Interviewer: The target is a carrier domain-containing protein, with this sequence: MPENAELRKVADFLATQPAAAEVTYDDLTRAKTREELGISSLNMILILVNYLKEHTGGTVALKPEWVSRLNDVEGILSVFREIDRESRTAASA

The starting design is a nanobody, numbered sequentially like the target: QVQLQESGGGLVQAGGSLRLSCAASGNISSFFLVGWYRQAPGKERELVAGILSDGSTEYADSVKGRFTISRDNAKNTVYLQMNSLKPEDTAVYYCAVIEMYIDSSSEDYIYWGQGTQVTVSS

A model of the two together, with the target as the first chain:
Amino acid sequence: MPENAELRKVADFLATQPAAAEVTYDDLTRAKTREELGISSLNMILILVNYLKEHTGGTVALKPEWVSRLNDVEGILSVFREIDRESRTAASA
Amino acid sequence: QVQLQESGGGLVQAGGSLRLSCAASGNISSFFLVGWYRQAPGKERELVAGILSDGSTEYADSVKGRFTISRDNAKNTVYLQMNSLKPEDTAVYYCAVIEMYIDSSSEDYIYWGQGTQVTVSS
Repeated sequence: MPENAELRKVADFLATQPAAAEVTYDDLTRAKTREELGISSLNMILILVNYLKEHTGGTVALKPEWVSRLNDVEGILSVFREIDRESRTAASA
Repeated sequence: QVQLQESGGGLVQAGGSLRLSCAASGNISSFFLVGWYRQAPGKERELVAGILSDGSTEYADSVKGRFTISRDNAKNTVYLQMNSLKPEDTAVYYCAVIEMYIDSSSEDYIYWGQGTQVTVSS
């Protein structure tokens, strides 16, 4: 089966994060939940903040609904995708 | 810079209750998450209970039904009511806040208190 590019991108980013450095692409294909990845809710929020810092400029708002979306792998992908989309909009403004 | 001070910890017998307080110097209603974390010896710090900016709450499974988080915006204080305490609840409890608005160049997103010890004897 073809490799999922979004999962690969997320795996590569997580590999740079101390609290998620052991999480692999294969783990992301198997796991459904953040907890199955061994990432605490606090650490996942810290990882999200680091993703924002690396992929956006200026001031951005954390969205309350992101916390529940970070509970599973598809939710994590959707939040990172939203951040990527918003960073392209902010850069062109 | 937000300053947090916990109080209300102590020694309590199993089945007892404690109420923790966290007084904040900043406006606690404007944070993305305000909550309580705990760290037992040899374990990682874990979320116990949190209030998100939309007013929703989150609890660790191990404390659901026993602990209740609340806040008093006029006093800029967060509370953790802990009932039916068990020896496994023994830990240092930390108040923490995460800001809602971040500058991508800023390093200071999470503010921690100094912690308050809770010891539950059998």

How does it sit?

Designer: Its CDR3 follows a target loop, with Met100, Ile102 and Ser104 making backbone hydrogen bonds to target Leu62, Val60 and Gly58. The binder's Tyr109 rests on target Val49 and Lys53, in a helix. Phe32 in CDR1 touches target Leu62 and Val67, while CDR2 covers target Pro64 and Val67. All structures and binding effects here come from computation, not measurement.

Interviewer: Is Y101S+S104Q neutral for binding?

Designer: Yes, it's predicted to be, so the start remains the running best. Ser101 only grazes target Thr59 and Ala61, where tyrosine packed, and Gln104 drops serine's hydrogen bonds to target Thr56 and Gly58. Those contacts seem dispensable here.

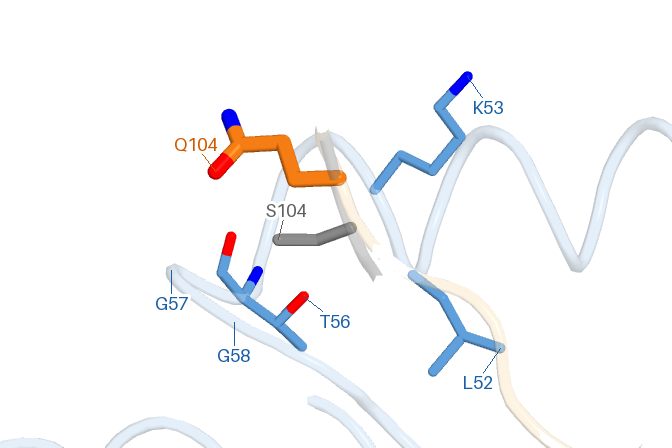
S104Q beside target Lys53 and Thr56 to Gly58, with the old side chain gray, the new one orange and the target blue. In every panel, a dashed line is a polar contact in that particular model; the discussion ignores those that don't recur across predictions.

Interviewer: Does F32L+L52F increase binding, decrease it or leave it unchanged?

Designer: Predicted binding decreases. Leu32 keeps target Leu62 but trades Val67 for Pro64, and Phe52 touches target Val67 as leucine did. CDR3 also loses hydrogen bonds to target Thr56, Gly58 and Val60. Either mutation could be responsible.

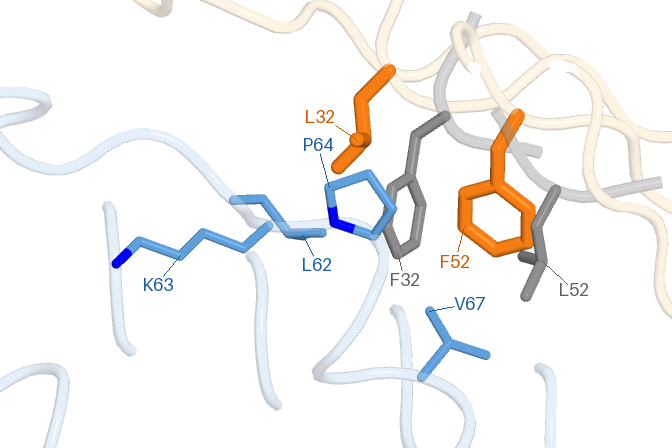
F32L+L52F with target Leu62, Lys63, Pro64 and Val67.

Interviewer: Would Y109L be a gain or a loss?

Designer: Neither, as modelled, so it isn't kept. Leucine holds target Val49 but lets go of Lys53. The binder's Ser104 loses its loop contacts while Ile102 picks up target Val49, which may compensate.

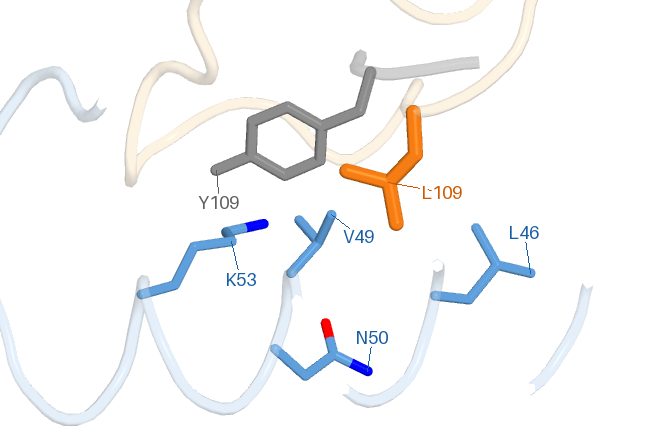
Y109L with target Val49, Asn50 and Lys53.

Interviewer: Is L52T+Y109E neutral?

Designer: Yes, it's computed as about level, and the start stays. Thr52 loses target Val67. Glu109 replaces aromatic packing with a salt bridge to target Lys53, so position 109 seems to accept quite different chemistries.

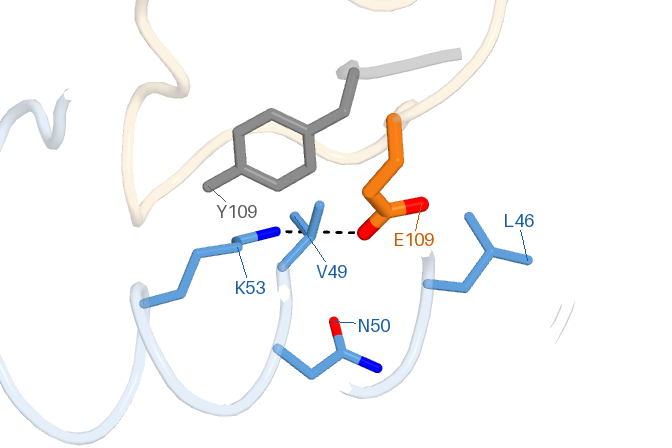
Y109E with target Val49, Asn50 and Lys53.

Interviewer: How would you classify the effect of D54N?

Designer: Predicted binding increases, making this the running best. Asp54 in CDR2 had no steady contact, whereas asparagine packs on target Pro64. A neutral amide is probably easier than a charge to place against that nonpolar ring. The binder's Ile102 and Ser104 also reach target Lys53.

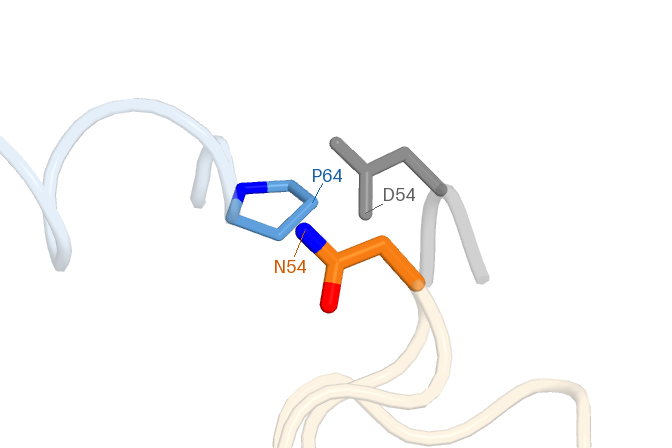
D54N with target Pro64.

Interviewer: Is E99P a gain or a loss?

Designer: A predicted gain, and it's carried forward. Both side chains merely brush target Leu62, but framework Leu47 now meets target Leu46, and binder Glu58 meets target Ile45. Proline may help indirectly, by stiffening CDR3 or removing a charge.

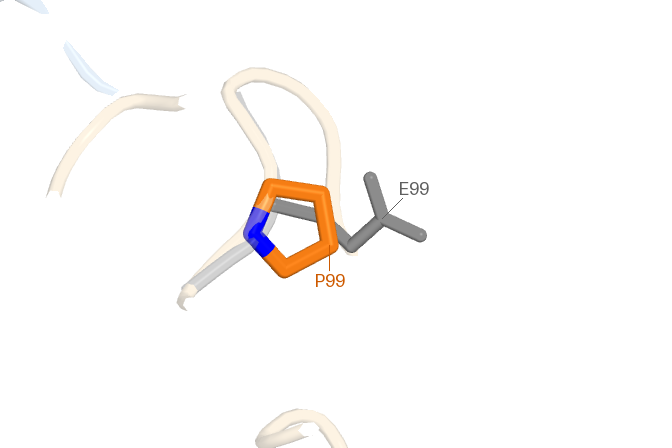
E99P, with no target residue close enough to draw.

Interviewer: Is F32M a neutral change?

Designer: No, it's predicted to be strongly detrimental. In the running best, Phe32 spans target Ile45, Leu62, Lys63, Pro64 and Val67. Methionine misses Lys63 and Val67, and both contacts from the previous round vanish. A flexible chain probably fills this largely hydrophobic patch less well than a flat ring.

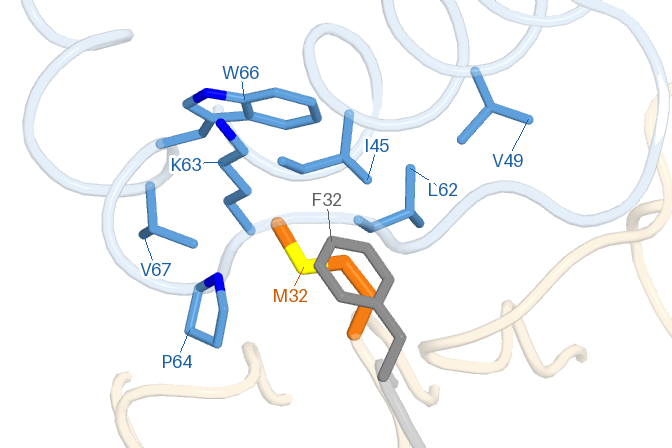
F32M with target Ile45, Leu62, Lys63, Pro64 and Val67.

Interviewer: Where does F32Y+E58P leave binding?

Designer: Greatly decreased, in the prediction. Tyr32 is left just skimming target Leu62. Pro58 in CDR2 loses glutamate's hydrogen bond to target Ser41 and its packing on Leu42 and Ile45. Two contact sites weaken together, so I can't divide the blame.

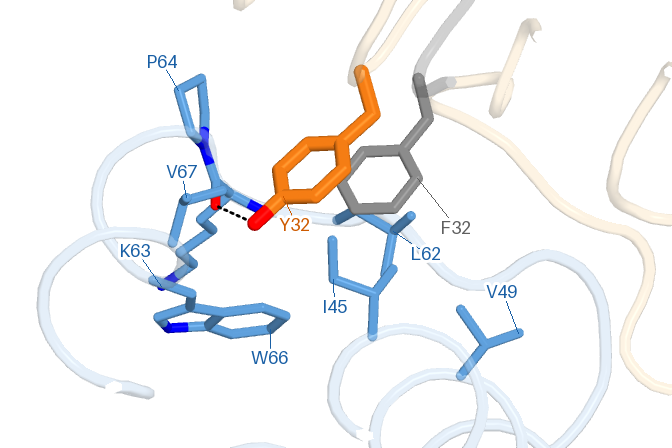
F32Y with target Ile45, Leu62, Pro64 and Val67.

Interviewer: Would I98M+S104K be a gain or a loss?

Designer: A large predicted loss. Met98 packs on target Leu62, which isoleucine only grazed. Lys104 keeps target Gly58 but loses Lys53, Thr56 and Gly57, and the binder's Phe32 leaves target Ile45. Methionine may disturb neighbouring packing, or lysine may sit poorly near target Lys53.

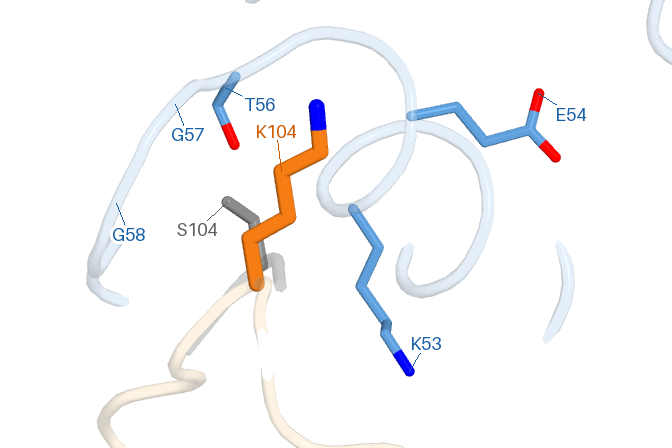
S104K with target Lys53 and Thr56 to Gly58.

Interviewer: Is F32Y neutral on its own?

Designer: No, it's computed to be detrimental. Tyrosine keeps most of phenylalanine's contacts but loses target Pro64, while binder Leu47 and Glu58 slip off target Leu46 and Ile45. The added hydroxyl seems awkward on this greasy surface.

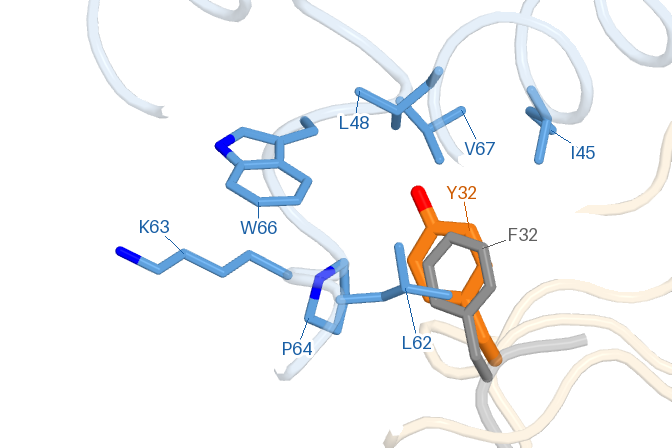
F32Y with target Ile45, Leu62, Pro64 and Val67.

Interviewer: How do you classify F32V?

Designer: Predicted binding falls sharply. Valine keeps target Ile45 and Leu62 but loses Lys63, Pro64 and Val67. It's hydrophobic, but apparently too short to span the patch.

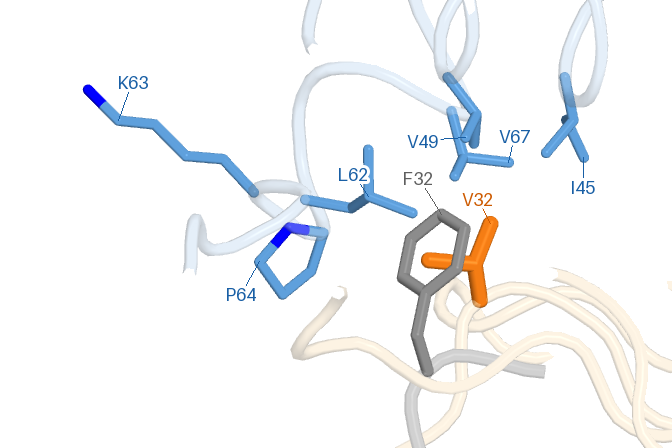
F32V with target Ile45, Leu62, Lys63, Pro64 and Val67.

Interviewer: Is F31Y+M100P a gain or a loss?

Designer: A modelled gain, and the pair joins the running best. Neither residue at CDR1 position 31 makes steady contact. Pro100 gives up methionine's packing on target Pro64 but keeps the backbone bond to Leu62. Binder Phe32 and Ile98 gain target Val49, and Asn54 settles on Pro64, although Ile102 leaves target Val60. A second proline may shape CDR3 favorably, but neither mutation is tried alone.

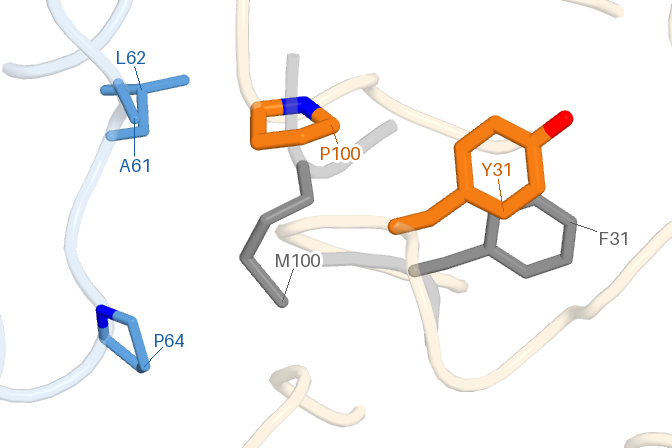
F31Y+M100P with target Ala61, Leu62 and Pro64.

Interviewer: Is S104A neutral?

Designer: Yes, in the prediction, and the running best stands. By now serine only brushes target Lys53 and Gly57, and alanine packs on Gly57. The hydroxyl evidently adds little.

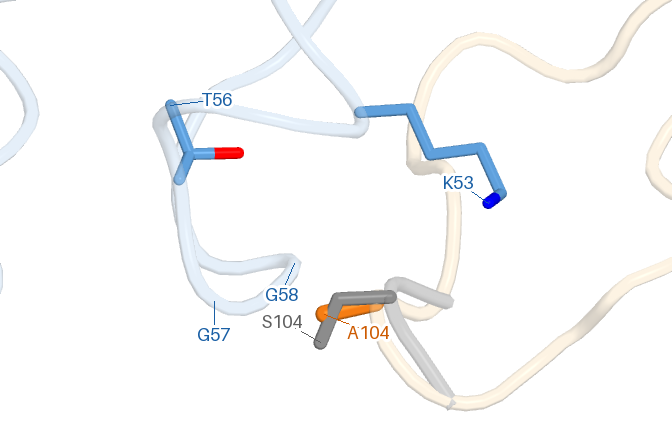
S104A with target Lys53 and Thr56 to Gly58.

Interviewer: Does N54D+I98H raise binding, lower it or leave it unchanged?

Designer: It lowers predicted binding a great deal. Asp54 hardly reaches target Pro64, undoing the earlier gain. His98 loses isoleucine's packing on target Val49 and only skims Leu46. Both put more polar groups by nonpolar surfaces, and new CDR3 backbone bonds don't make up for it.

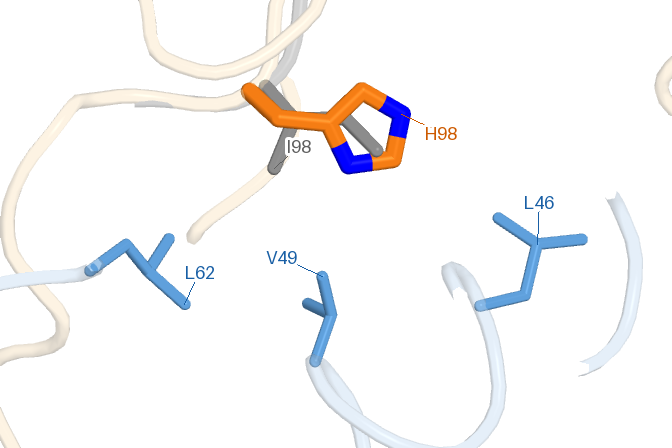
I98H with target Leu46, Val49 and Leu62.

Interviewer: Would Y59R+I98L be a gain or a loss?

Designer: A heavy computed loss. Tyr59 in CDR2 brushed target Ser41 and Leu42, whereas arginine makes no steady contact. Leu98 shifts from target Val49 to Leu62, and the binder's Phe32 loses Val49 too. Isoleucine's branching may matter, though every replacement at 98 comes with another mutation.

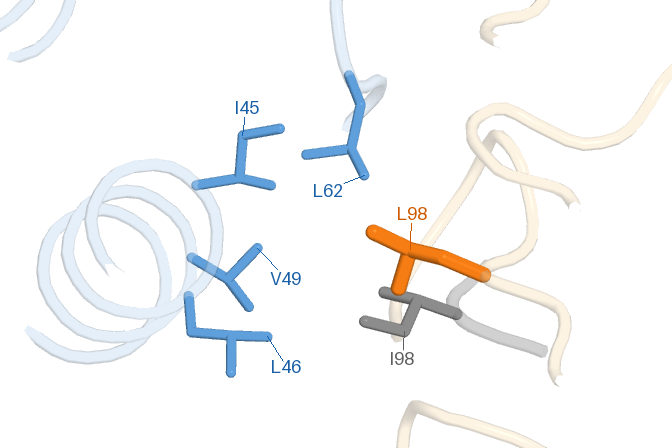
I98L with target Ile45, Leu46, Val49 and Leu62.

Interviewer: Is P99A+Y101Q a neutral change?

Designer: No, it's expected to be very detrimental. Ala99, like proline, scarcely touches target Leu62. Gln101 keeps target Thr59 and Ala61 but loses Val60, and the binder's Phe32 loses target Val49 and Val67. Since serine at 101 was tolerated in an earlier pair, I suspect the missing proline, though that isn't isolated.

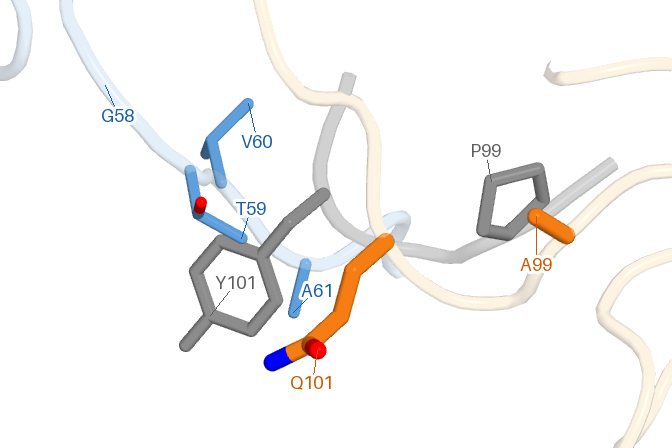
P99A+Y101Q with target Gly58 to Ala61.

Interviewer: How would you classify F32Y on the current running best?

Designer: Predicted binding decreases steeply. Tyrosine makes a hydrogen bond to target Leu62's backbone but loses Ile45, Val49, Lys63 and Val67. The binder shifts, and its Leu52 and Asn54 leave target Val67 and Pro64. One polar bond seems a poor exchange for that much packing.

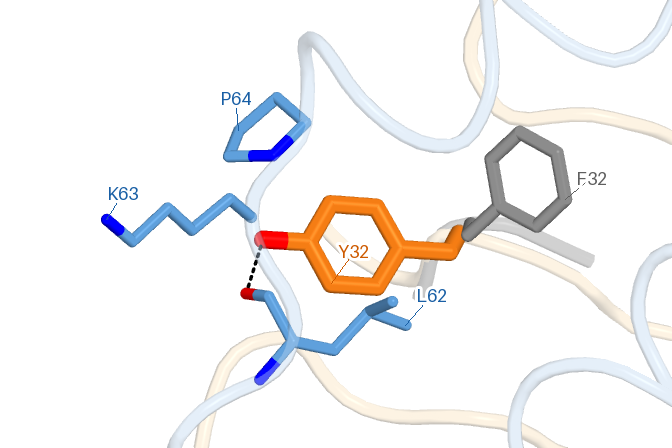
F32Y with target Leu62, Lys63 and Pro64, the old binder laid onto the new pose.

Interviewer: Which design comes out best overall?

Designer: The one carrying F31Y+D54N+E99P+M100P, predicted to bind far better than the start, with a confidently modelled interface. Its sequence is: QVQLQESGGGLVQAGGSLRLSCAASGNISSYFLVGWYRQAPGKERELVAGILSNGSTEYADSVKGRFTISRDNAKNTVYLQMNSLKPEDTAVYYCAVIPPYIDSSSEDYIYWGQGTQVTVSS

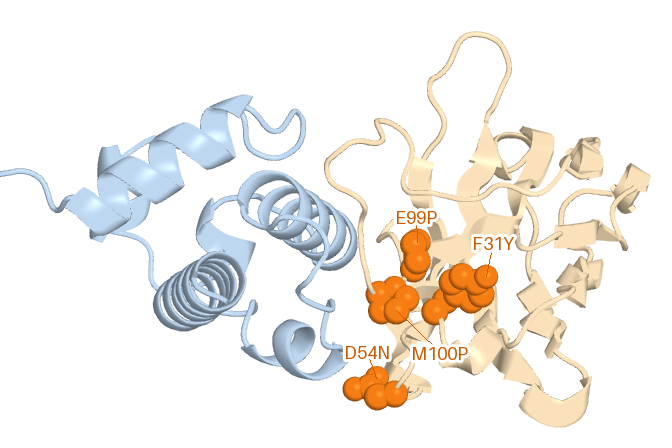
The final complex, with the target pale blue, the binder pale orange and side chains that differ from the start as orange spheres.

Interviewer: So what does this target want from a binder?

Designer: Above all, the predictions favor phenylalanine at binder position 32, spread across target Ile45, Val49, Leu62, Lys63, Pro64 and Val67. Around it, they favor neutral Asn54 against target Pro64 and, less certainly, Ile98 against target Val49. In CDR3 they favor proline at 99, and proline at 100 in company with Tyr31, preserving the backbone bond to target Leu62.

The modelled interface also uses binder Leu47 and Glu58 on the target's Ser41 to Leu46 stretch, Tyr101 along its loop, and hydrophobic Ile102 between its helix and Leu62. Position 109 tolerates leucine or glutamate, and 104 tolerates alanine or glutamine, at least in the designs tried.

The predictions argue against smaller, more flexible or hydroxyl-bearing replacements for Phe32, and against a negative charge at 54. They also suggest caution in replacing Glu58 or Ile98, although that evidence comes only from paired mutations.